# A minibinder against D-ribose pyranase

The target was D-ribose pyranase.

Target sequence: MKKGGILNPAICSLLAELGHMDELLIVDAGYPLPPDGHVIDLTLTPGIPRFLDVLRAVAEELVIESITVASEITEFSPKLYQEILKIVGDVDVDEIPHHEFKEQSLGVKGIIRTAEFTPYANVRLLSGSAF

Starting binder sequence: GMSRFDRLEQLLEALYKIRDRITIARRELENNPSLSEKQKEFIREMIKELEEIEDIILRKIEEALA

Here is the predicted structure of the unmutated complex.
Amino acid sequence: MKKGGILNPAICSLLAELGHMDELLIVDAGYPLPPDGHVIDLTLTPGIPRFLDVLRAVAEELVIESITVASEITEFSPKLYQEILKIVGDVDVDEIPHHEFKEQSLGVKGIIRTAEFTPYANVRLLSGSAF
Amino acid sequence: GMSRFDRLEQLLEALYKIRDRITIARRELENNPSLSEKQKEFIREMIKELEEIEDIILRKIEEALA
């Protein structure tokens, strides 16, 4: 359920259309984009916007049931991973190899691309119910 | 599981990617005359974060070669 704050019309529309158990990706600048995916590309300049800023804004607006990340994040970007966990709170977390993450994410409802340069800054969010 | 060779390939790919991102960030810092001092400091902080990750990758390459 959307809680306000986000101004971007495409993101607002995407969040309003997410049903219970639909999935959303937030990804870094280097994540491979599927050619027919619903992509909202926010990149402006290197590092703007940062991944965590976008995640915080979405997490204020979306009830998150669970998240999935690439297991490589624990090894290569542990500081960013800890910040993700702080933002999303006490939800179920899956860690899977990055190649499986990419395969499983081909069917998500939408993809928000950030200009984050930190590697493995990618999260799949499972939308939950406010009710 | 992952062989030693496969592990080294993973680490070298990660190293290449992080170095490319550092290069892009440094070129933005060096070549964009419109950056404010606050914008420059933001990019310097991002480069520092990326260099910390590069150091992690380099250490893991050393461990895999040991």
């Amino acid at each position: 359920m959307k809680k306000g704050g986000i101004l971007n019309p495409a993101i607002c529309s995407l969040l309003a259309e997410l049903g219970h158990m639909d999935e959303l990706l937030i990804v870094d600048a280097g994540y491979p984009l599927p050619p027919d995916g619903h992509v909202i590309d926010l990149t402006l300049t290197p590092g703007i916007p940062r991944f965590l800023d976008v995640l915080r804004a979405v997490a204020e607006e979306l009830v998150i049931e669970s998240i999935t990340v690439a297991s490589e994040i624990t090894e290569f970007s542990p500081k960013l991973y800890q910040e993700i966990l702080k933002i999303v709170g006490d939800v179920d977390v899956d860690e899977i190899p990055h190649h499986e993450f990419k395969e499983q994410s081909l069917g998500v409802k939408g993809i928000i691309r950030t200009a984050e340069f930190t590697p493995y800054a990618n999260v799949r969010l499972l939308s939950g119910s406010a009710f | 599981g992952m062989s030693r060779f496969d592990r080294l390939e993973q680490l070298l790919e990660a190293l290449y990617k992080i170095r490319d991102r550092i290069t892009i960030a440094r070129r933005e810092l060096e070549n964009n005359p419109s950056l404010s001092e606050k914008q420059k400091e933001f990019i310097r902080e991002m480069i520092k974060e990326l260099e910390e990750i590069e150091d992690i990758i380099l250490r893991k390459i050393e461990e895999a070669l040991a």

All structures and effects of sequence changes described here were computed, not measured.

## The target's Glu72, Glu75 and Phe117

Round 1 tried K60F in the binder's second helix, where Lys60 lay against the target's Glu75 and formed a salt bridge with it. With K60F in place, the binder was predicted to underperform the parent sequence, meaning the best design so far. It could no longer be placed reliably on the target. Phenylalanine cannot pair with a carboxylate, so the lost charge was a likely cause.

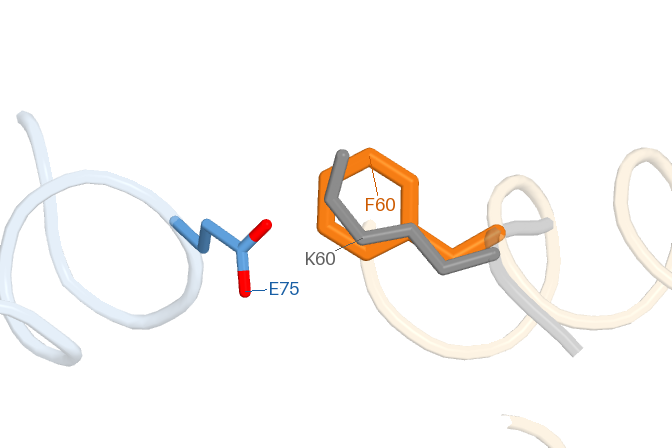
K60F beside the target's Glu75, with the old side chain in gray, the new one in orange and target residues in blue. Throughout, dashed lines are the polar contacts of just the one model drawn; the text follows the consensus of the predictions, so the two can differ.

Round 2 combined Q10S and L50F. Gln10, in the first helix, grazed the target's Glu72, while Leu50, in the second, rested on the target's Phe117. Predicted binding deteriorated sharply, and no dependable bound arrangement emerged. A rigid ring at position 50 may have crowded Phe117, but the two changes could not be separated.

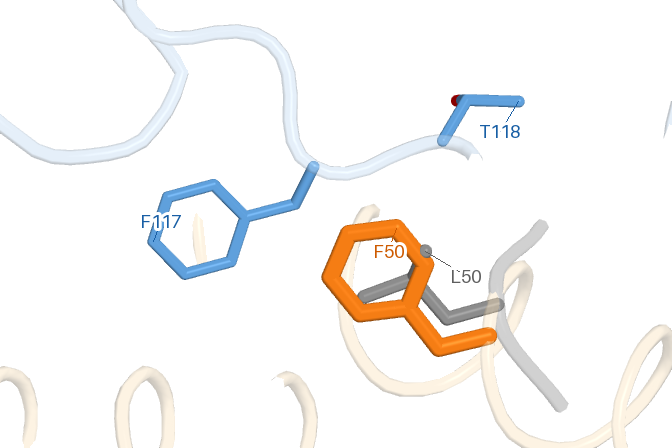
L50F with the target's Phe117 and Thr118.

Round 3 made Q10N alone, shortening the side chain that brushed the target's Glu72. The change was predicted to reduce affinity, and the binder's placement became uncertain. The loss of so faint a contact did not readily explain this.

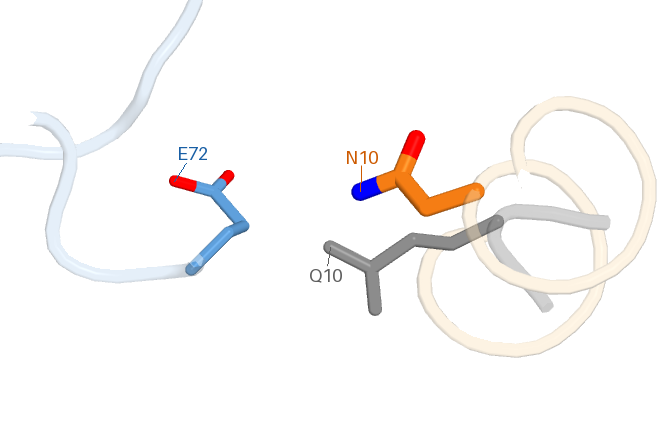
Q10N near the target's Glu72.

Round 4 paired I24W with K60R. Ile24, in the first helix, touched the target's Phe117, and Lys60 paired with the target's Glu75. The prediction was essentially no change in binding, so the parent sequence stayed. Trp24 reached the target's Ala29 as well as Phe117, and Arg60 kept the salt bridge. The binder's Gln10 settled against the target's Glu72, and its Ala14 against Phe76 and Tyr120, but its Glu52 lost a salt bridge to the target's Lys79. Gains and losses may have cancelled.

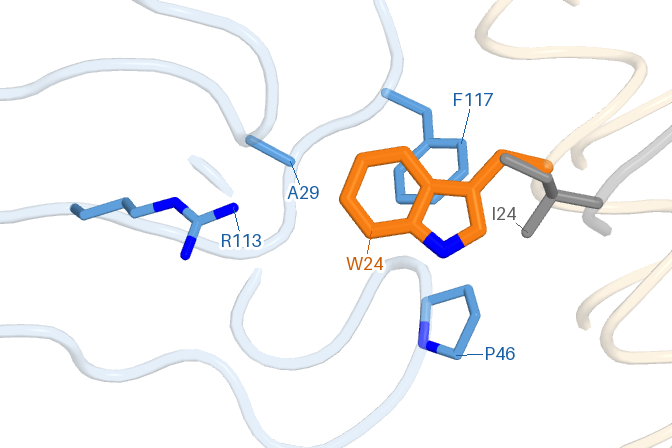
I24W among the target's Ala29, Pro46, Arg113 and Phe117.

## Around the target's Phe117 and Phe76

Round 5 combined R21H and L50F. Arg21, in the first helix, lay along the target's Phe117 and hydrogen-bonded to its backbone, and Leu50 touched the same residue. With both in place, the binder was predicted to fall far short of the parent sequence. Its position on the target was unresolved. L50F, shared with round 2, came under suspicion, though His21 could also have contributed.

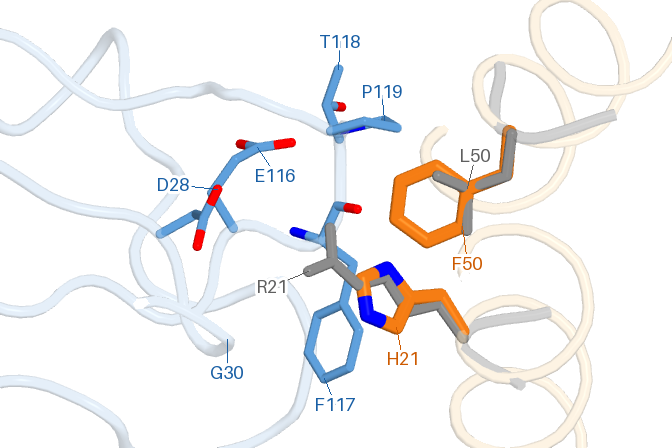
R21H and L50F with nearby target residues, including Glu116, Phe117, Thr118 and Pro119.

Round 6 tested L50Y alone, again replacing the leucine against the target's Phe117. Modelled binding deteriorated severely, with no trustworthy complex. This time the loss belonged to position 50, suggesting that the space suited a compact aliphatic side chain and could not take an aromatic ring.

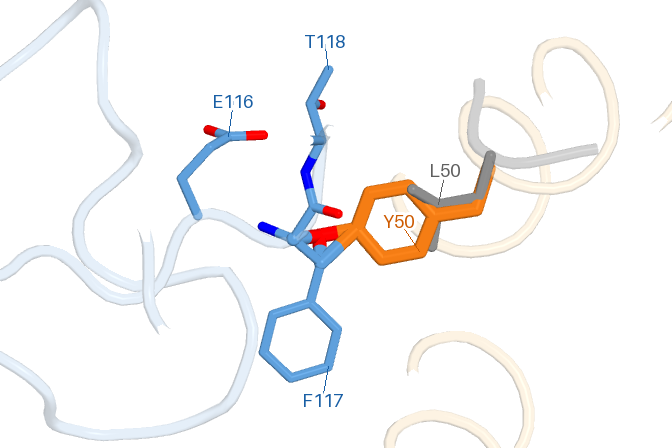
L50Y with the target's Glu116, Phe117 and Thr118.

Round 7 made A14T and A25L in the first helix, where Ala14 only just reached the target's Phe76 and Ala25 only just reached its Phe117. The pair was predicted to enhance affinity, and the variant became the parent sequence. Thr14 now pressed against Phe76, and Leu25 covered the target's Pro46 and Phe117. Both larger side chains plausibly filled gaps beside nonpolar rings, though their separate shares were unknown.

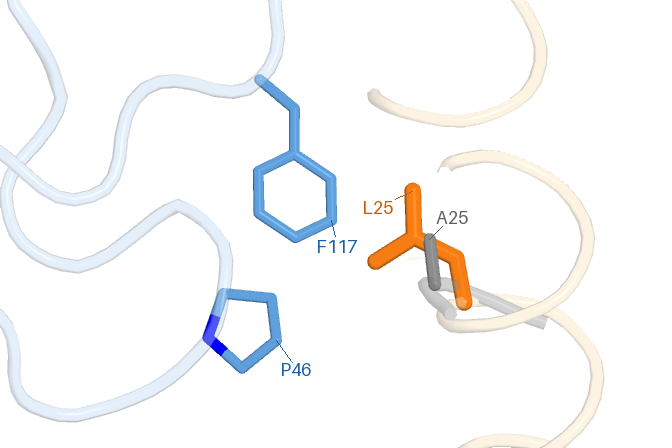
A25L beside the target's Pro46 and Phe117.

Round 8 combined L50F and I57W in the second helix, at residues that contacted the target's Phe117 and Phe76, respectively. The predicted result was a much worse binder, with no reliable docked position. This fitted the idea that an aromatic ring crowded position 50, and left the effect of Trp57 undetermined.

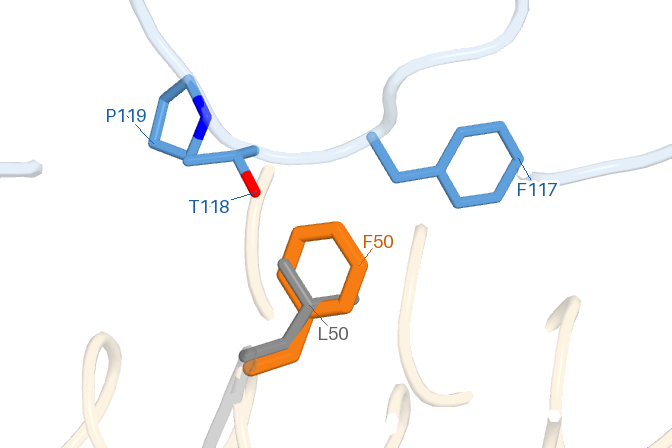
L50F, overlaid on the earlier design's pose, with the target's Phe117, Thr118 and Pro119.

Round 9 tried I24W alone, replacing the isoleucine on the target's Phe117, now with Leu25 next door. With this change, the binder was expected to underperform the parent sequence. Trp24 touched the target's Pro46 and Phe117, and the binder's Met46 gained contact with Phe117, so the contacts did not explain the decline. Leu25 already covered that patch and may have left a bulky ring little to add. In neither round 4 nor this one did tryptophan bring a predicted gain.

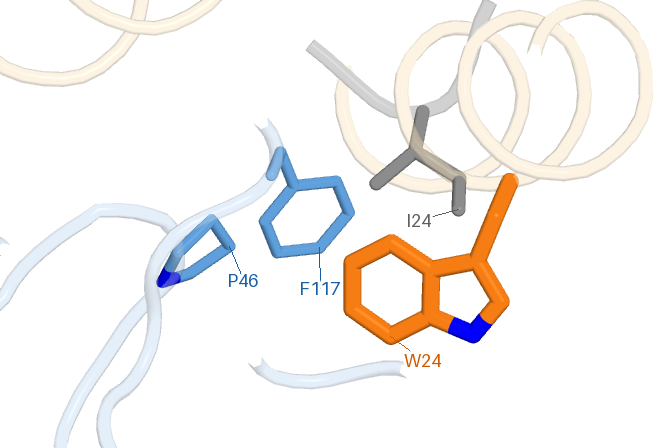
I24W against the target's Pro46 and Phe117.

## The target's Pro46 loop and the flanks of the site

Round 10 combined Q10L and F42T. In the parent sequence, Gln10 now hydrogen-bonded to the target's Glu72, and Phe42, in the second helix, spread across the target's Gly47, Ile48 and Arg50. Predicted binding improved, and both changes were carried forward. Leu10 leaned on the target's Phe76, Thr42 touched only Gly47, and the binder's Met46 gained contact with the target's Phe117. Leucine may have extended the nonpolar cover over Phe76, which asparagine was ill suited to do, and threonine may have eased the fit against the loop. Neither was tested alone.

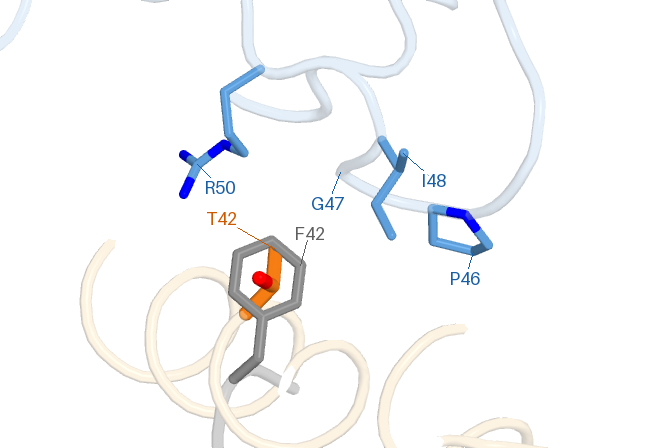
F42T beside the target's Pro46, Gly47, Ile48 and Arg50.

Round 11 made K60R alone, at the lysine that lay against the target's Glu75 and paired with its charge. The change was predicted to be neutral for affinity and was not kept. Arg60 preserved the salt bridge but lost the close packing. Together with round 1, this suggested that positive charge mattered more here than the exact side chain.

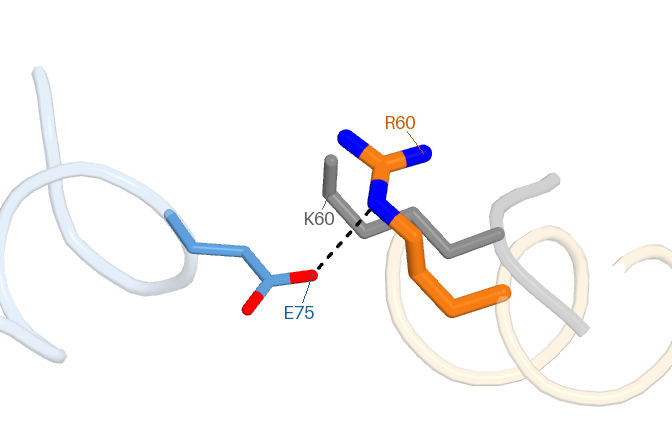
K60R facing the target's Glu75.

Round 12 paired Q39E with M46R in the second helix. Gln39 rested on the target's Ile48, while Met46 touched the target's Pro46, Gly47, Arg50 and Phe117. The prediction was a far worse binder. Glu39 made no stable contact with the target, and Arg46 kept only the target's Arg50, bringing two positive charges together. The binder's Thr42 also left the target's Gly47. Its Ile24 gained the target's Pro46, and its Glu49 moved clear of the target's like-charged Glu116, but these shifts did not compensate. Repulsion between the arginines was a plausible cause, although Q39E may have shared the blame.

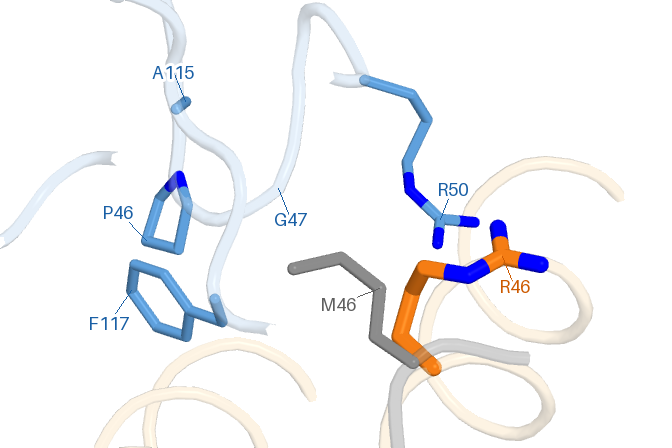
M46R among the target's Pro46, Gly47, Arg50, Ala115 and Phe117.

Round 13 tried R21I, replacing the arginine that lay on the target's Phe117 and hydrogen-bonded to its backbone. With R21I in place, the binder was predicted to match the parent sequence, which was retained. Ile21 still touched Phe117, but the hydrogen bond was gone, as was the contact between the binder's Leu50 and that ring. The arginine's hydrogen bond apparently contributed little overall.

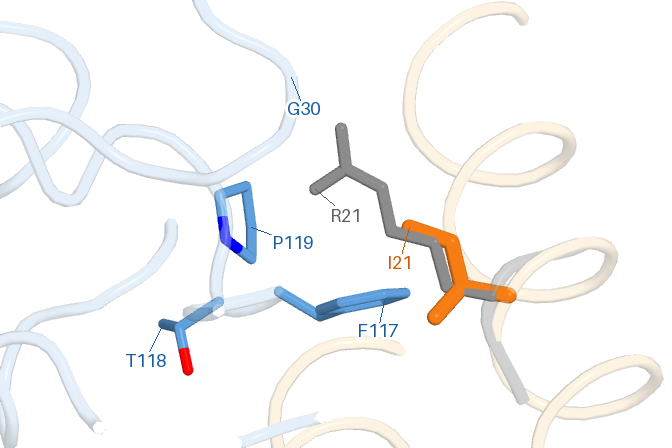
R21I with the target's Gly30, Phe117, Thr118 and Pro119.

Round 14 made I57V, trimming a side chain that sat on the target's Phe76. Computed binding held steady, and the change was not adopted. Val57 still reached Phe76, and the binder's Ile53 joined it there, perhaps making up for the missing carbon.

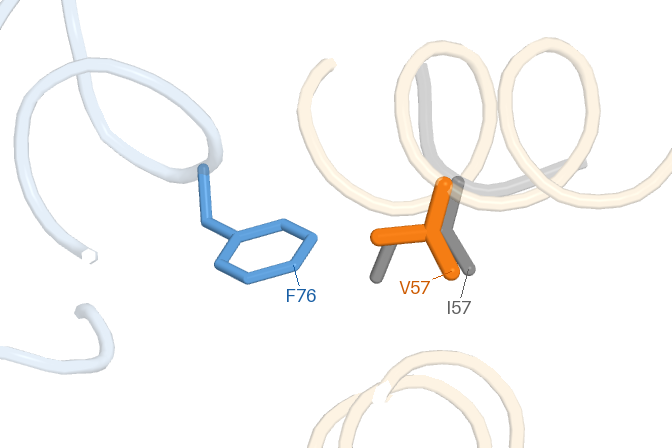
I57V against the target's Phe76.

## Between the target's Arg50 and Phe117 loops

Round 15 tried M46H, at the methionine that spanned the target's Pro46, Gly47, Arg50 and Phe117. The change was predicted to enhance affinity and entered the parent sequence. His46 hydrogen-bonded to the target's Arg50, Glu116 and the backbone of Phe117, while nestling against Arg50, Phe117 and Thr118. The binder's Ile24 gained the target's Pro46, and its Glu28 met and hydrogen-bonded to the target's Thr45. The binder's Thr42 lost the target's Gly47, and its Glu49 no longer sat close to Glu116.

Histidine can both donate and accept hydrogen bonds, usually without carrying a charge. That probably let it link the two target loops, where methionine offered mainly packing and arginine brought a competing charge.

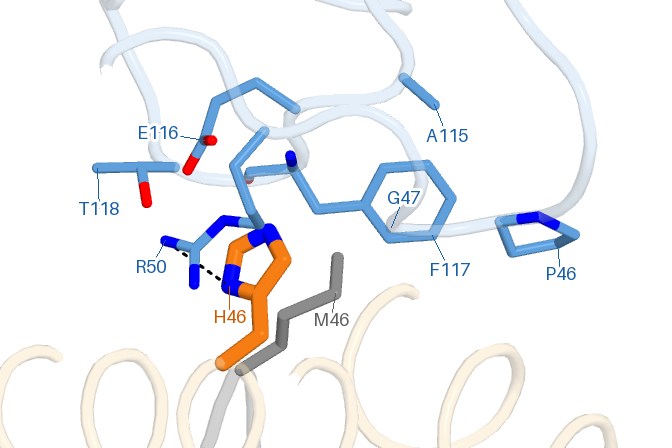
M46H among the target's Pro46, Gly47, Arg50, Glu116, Phe117 and Thr118.

Round 16 made R21G, removing the side chain that lay along the target's Phe117 and bonded to its backbone. The predicted result was a better binder, which became the parent sequence. Gly21 made only glancing contact with Phe117, while the binder's Thr14 gained the target's Pro119. Glycine usually destabilizes a helix, but here the freed space may have let the first helix settle closer. That would fit the neutral result for the bulkier isoleucine, although R21I was tested before His46 was present.

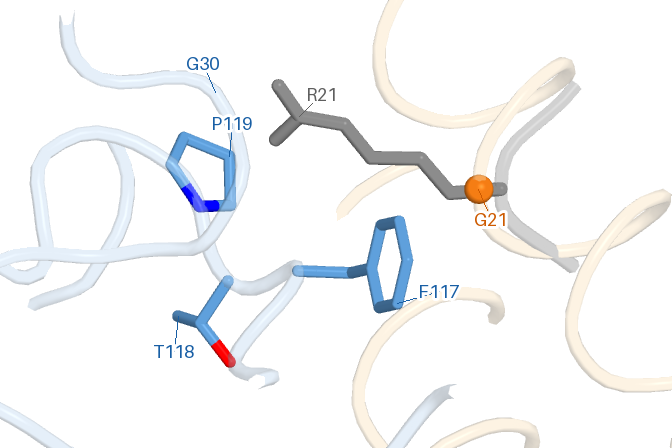
R21G with the target's Gly30, Phe117, Thr118 and Pro119.

Round 17 tried H46M, returning to methionine where histidine bonded to the target's Arg50, Glu116 and Phe117 backbone. With H46M in place, the binder was predicted to underperform the parent sequence by a wide margin, so His46 stayed. Met46 touched the target's Pro46, Gly47, Arg50 and Phe117 but made none of those hydrogen bonds. The binder's Thr42 regained the target's Gly47, and its Glu49 again approached the like-charged Glu116. The binder's Thr14 lost the target's Pro119, its Ile24 lost Pro46, and its Glu28 lost the hydrogen bond to Thr45. His46 therefore seemed to set the seating of both helices.

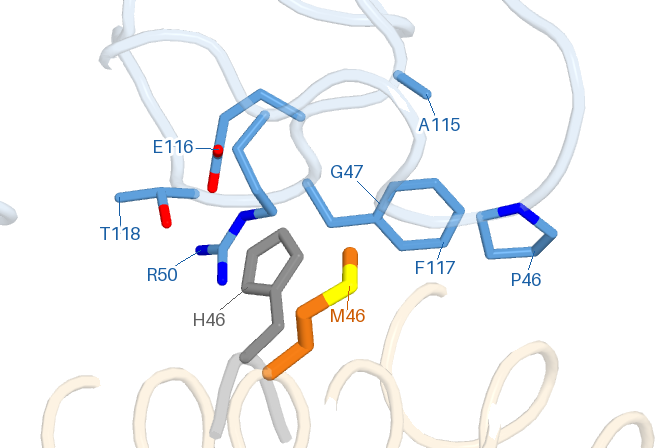
H46M among the target's Pro46, Gly47, Arg50, Glu116, Phe117 and Thr118.

## The whole interface

The best design came from round 16 and carried Q10L, A14T, R21G, A25L, F42T and M46H. It was predicted to bind far better than the starting design, with a confidently modelled interface.

Final binder sequence: GMSRFDRLELLLETLYKIRDGITILRRELENNPSLSEKQKETIREHIKELEEIEDIILRKIEEALA

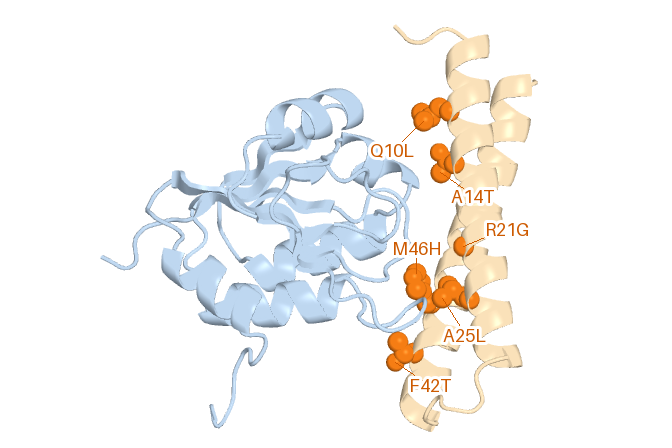
The final complex, with the target in pale blue, the binder in pale orange and the side chains that differ from the start as orange spheres.

The predictions favored modest, mostly aliphatic side chains over the target's nonpolar rings. The binder's Ile24, Leu25 and Leu50 surrounded the target's Phe117, with the first two also covering Pro46. The binder's Leu10, Leu11, Thr14 and Ile57 covered the target's Phe76, and valine served about as well at position 57. The binder's Thr14, Ile18 and Ile53 met the target's Pro119.

Among polar contacts, the predictions most clearly favored histidine at binder position 46, bonding to the target's Arg50, Glu116 and Phe117 backbone. They also favored lysine or arginine at position 60, facing the target's Glu75. Salt bridges from the binder's Arg7, Glu49 and Glu52 to the target's Glu75, Arg50 and Lys79, respectively, were present but never tested directly. Glycine was preferred at position 21 once His46 was in place, and threonine at position 42 was favored as part of a pair with Leu10.

The predictions argued against aromatic rings at binder positions 50 and 60, tryptophan at 24 beside Leu25, asparagine at 10 and a return to methionine at 46. Less certainly, because it came with a second change, they also disfavored a positive charge at position 46 next to the target's Arg50.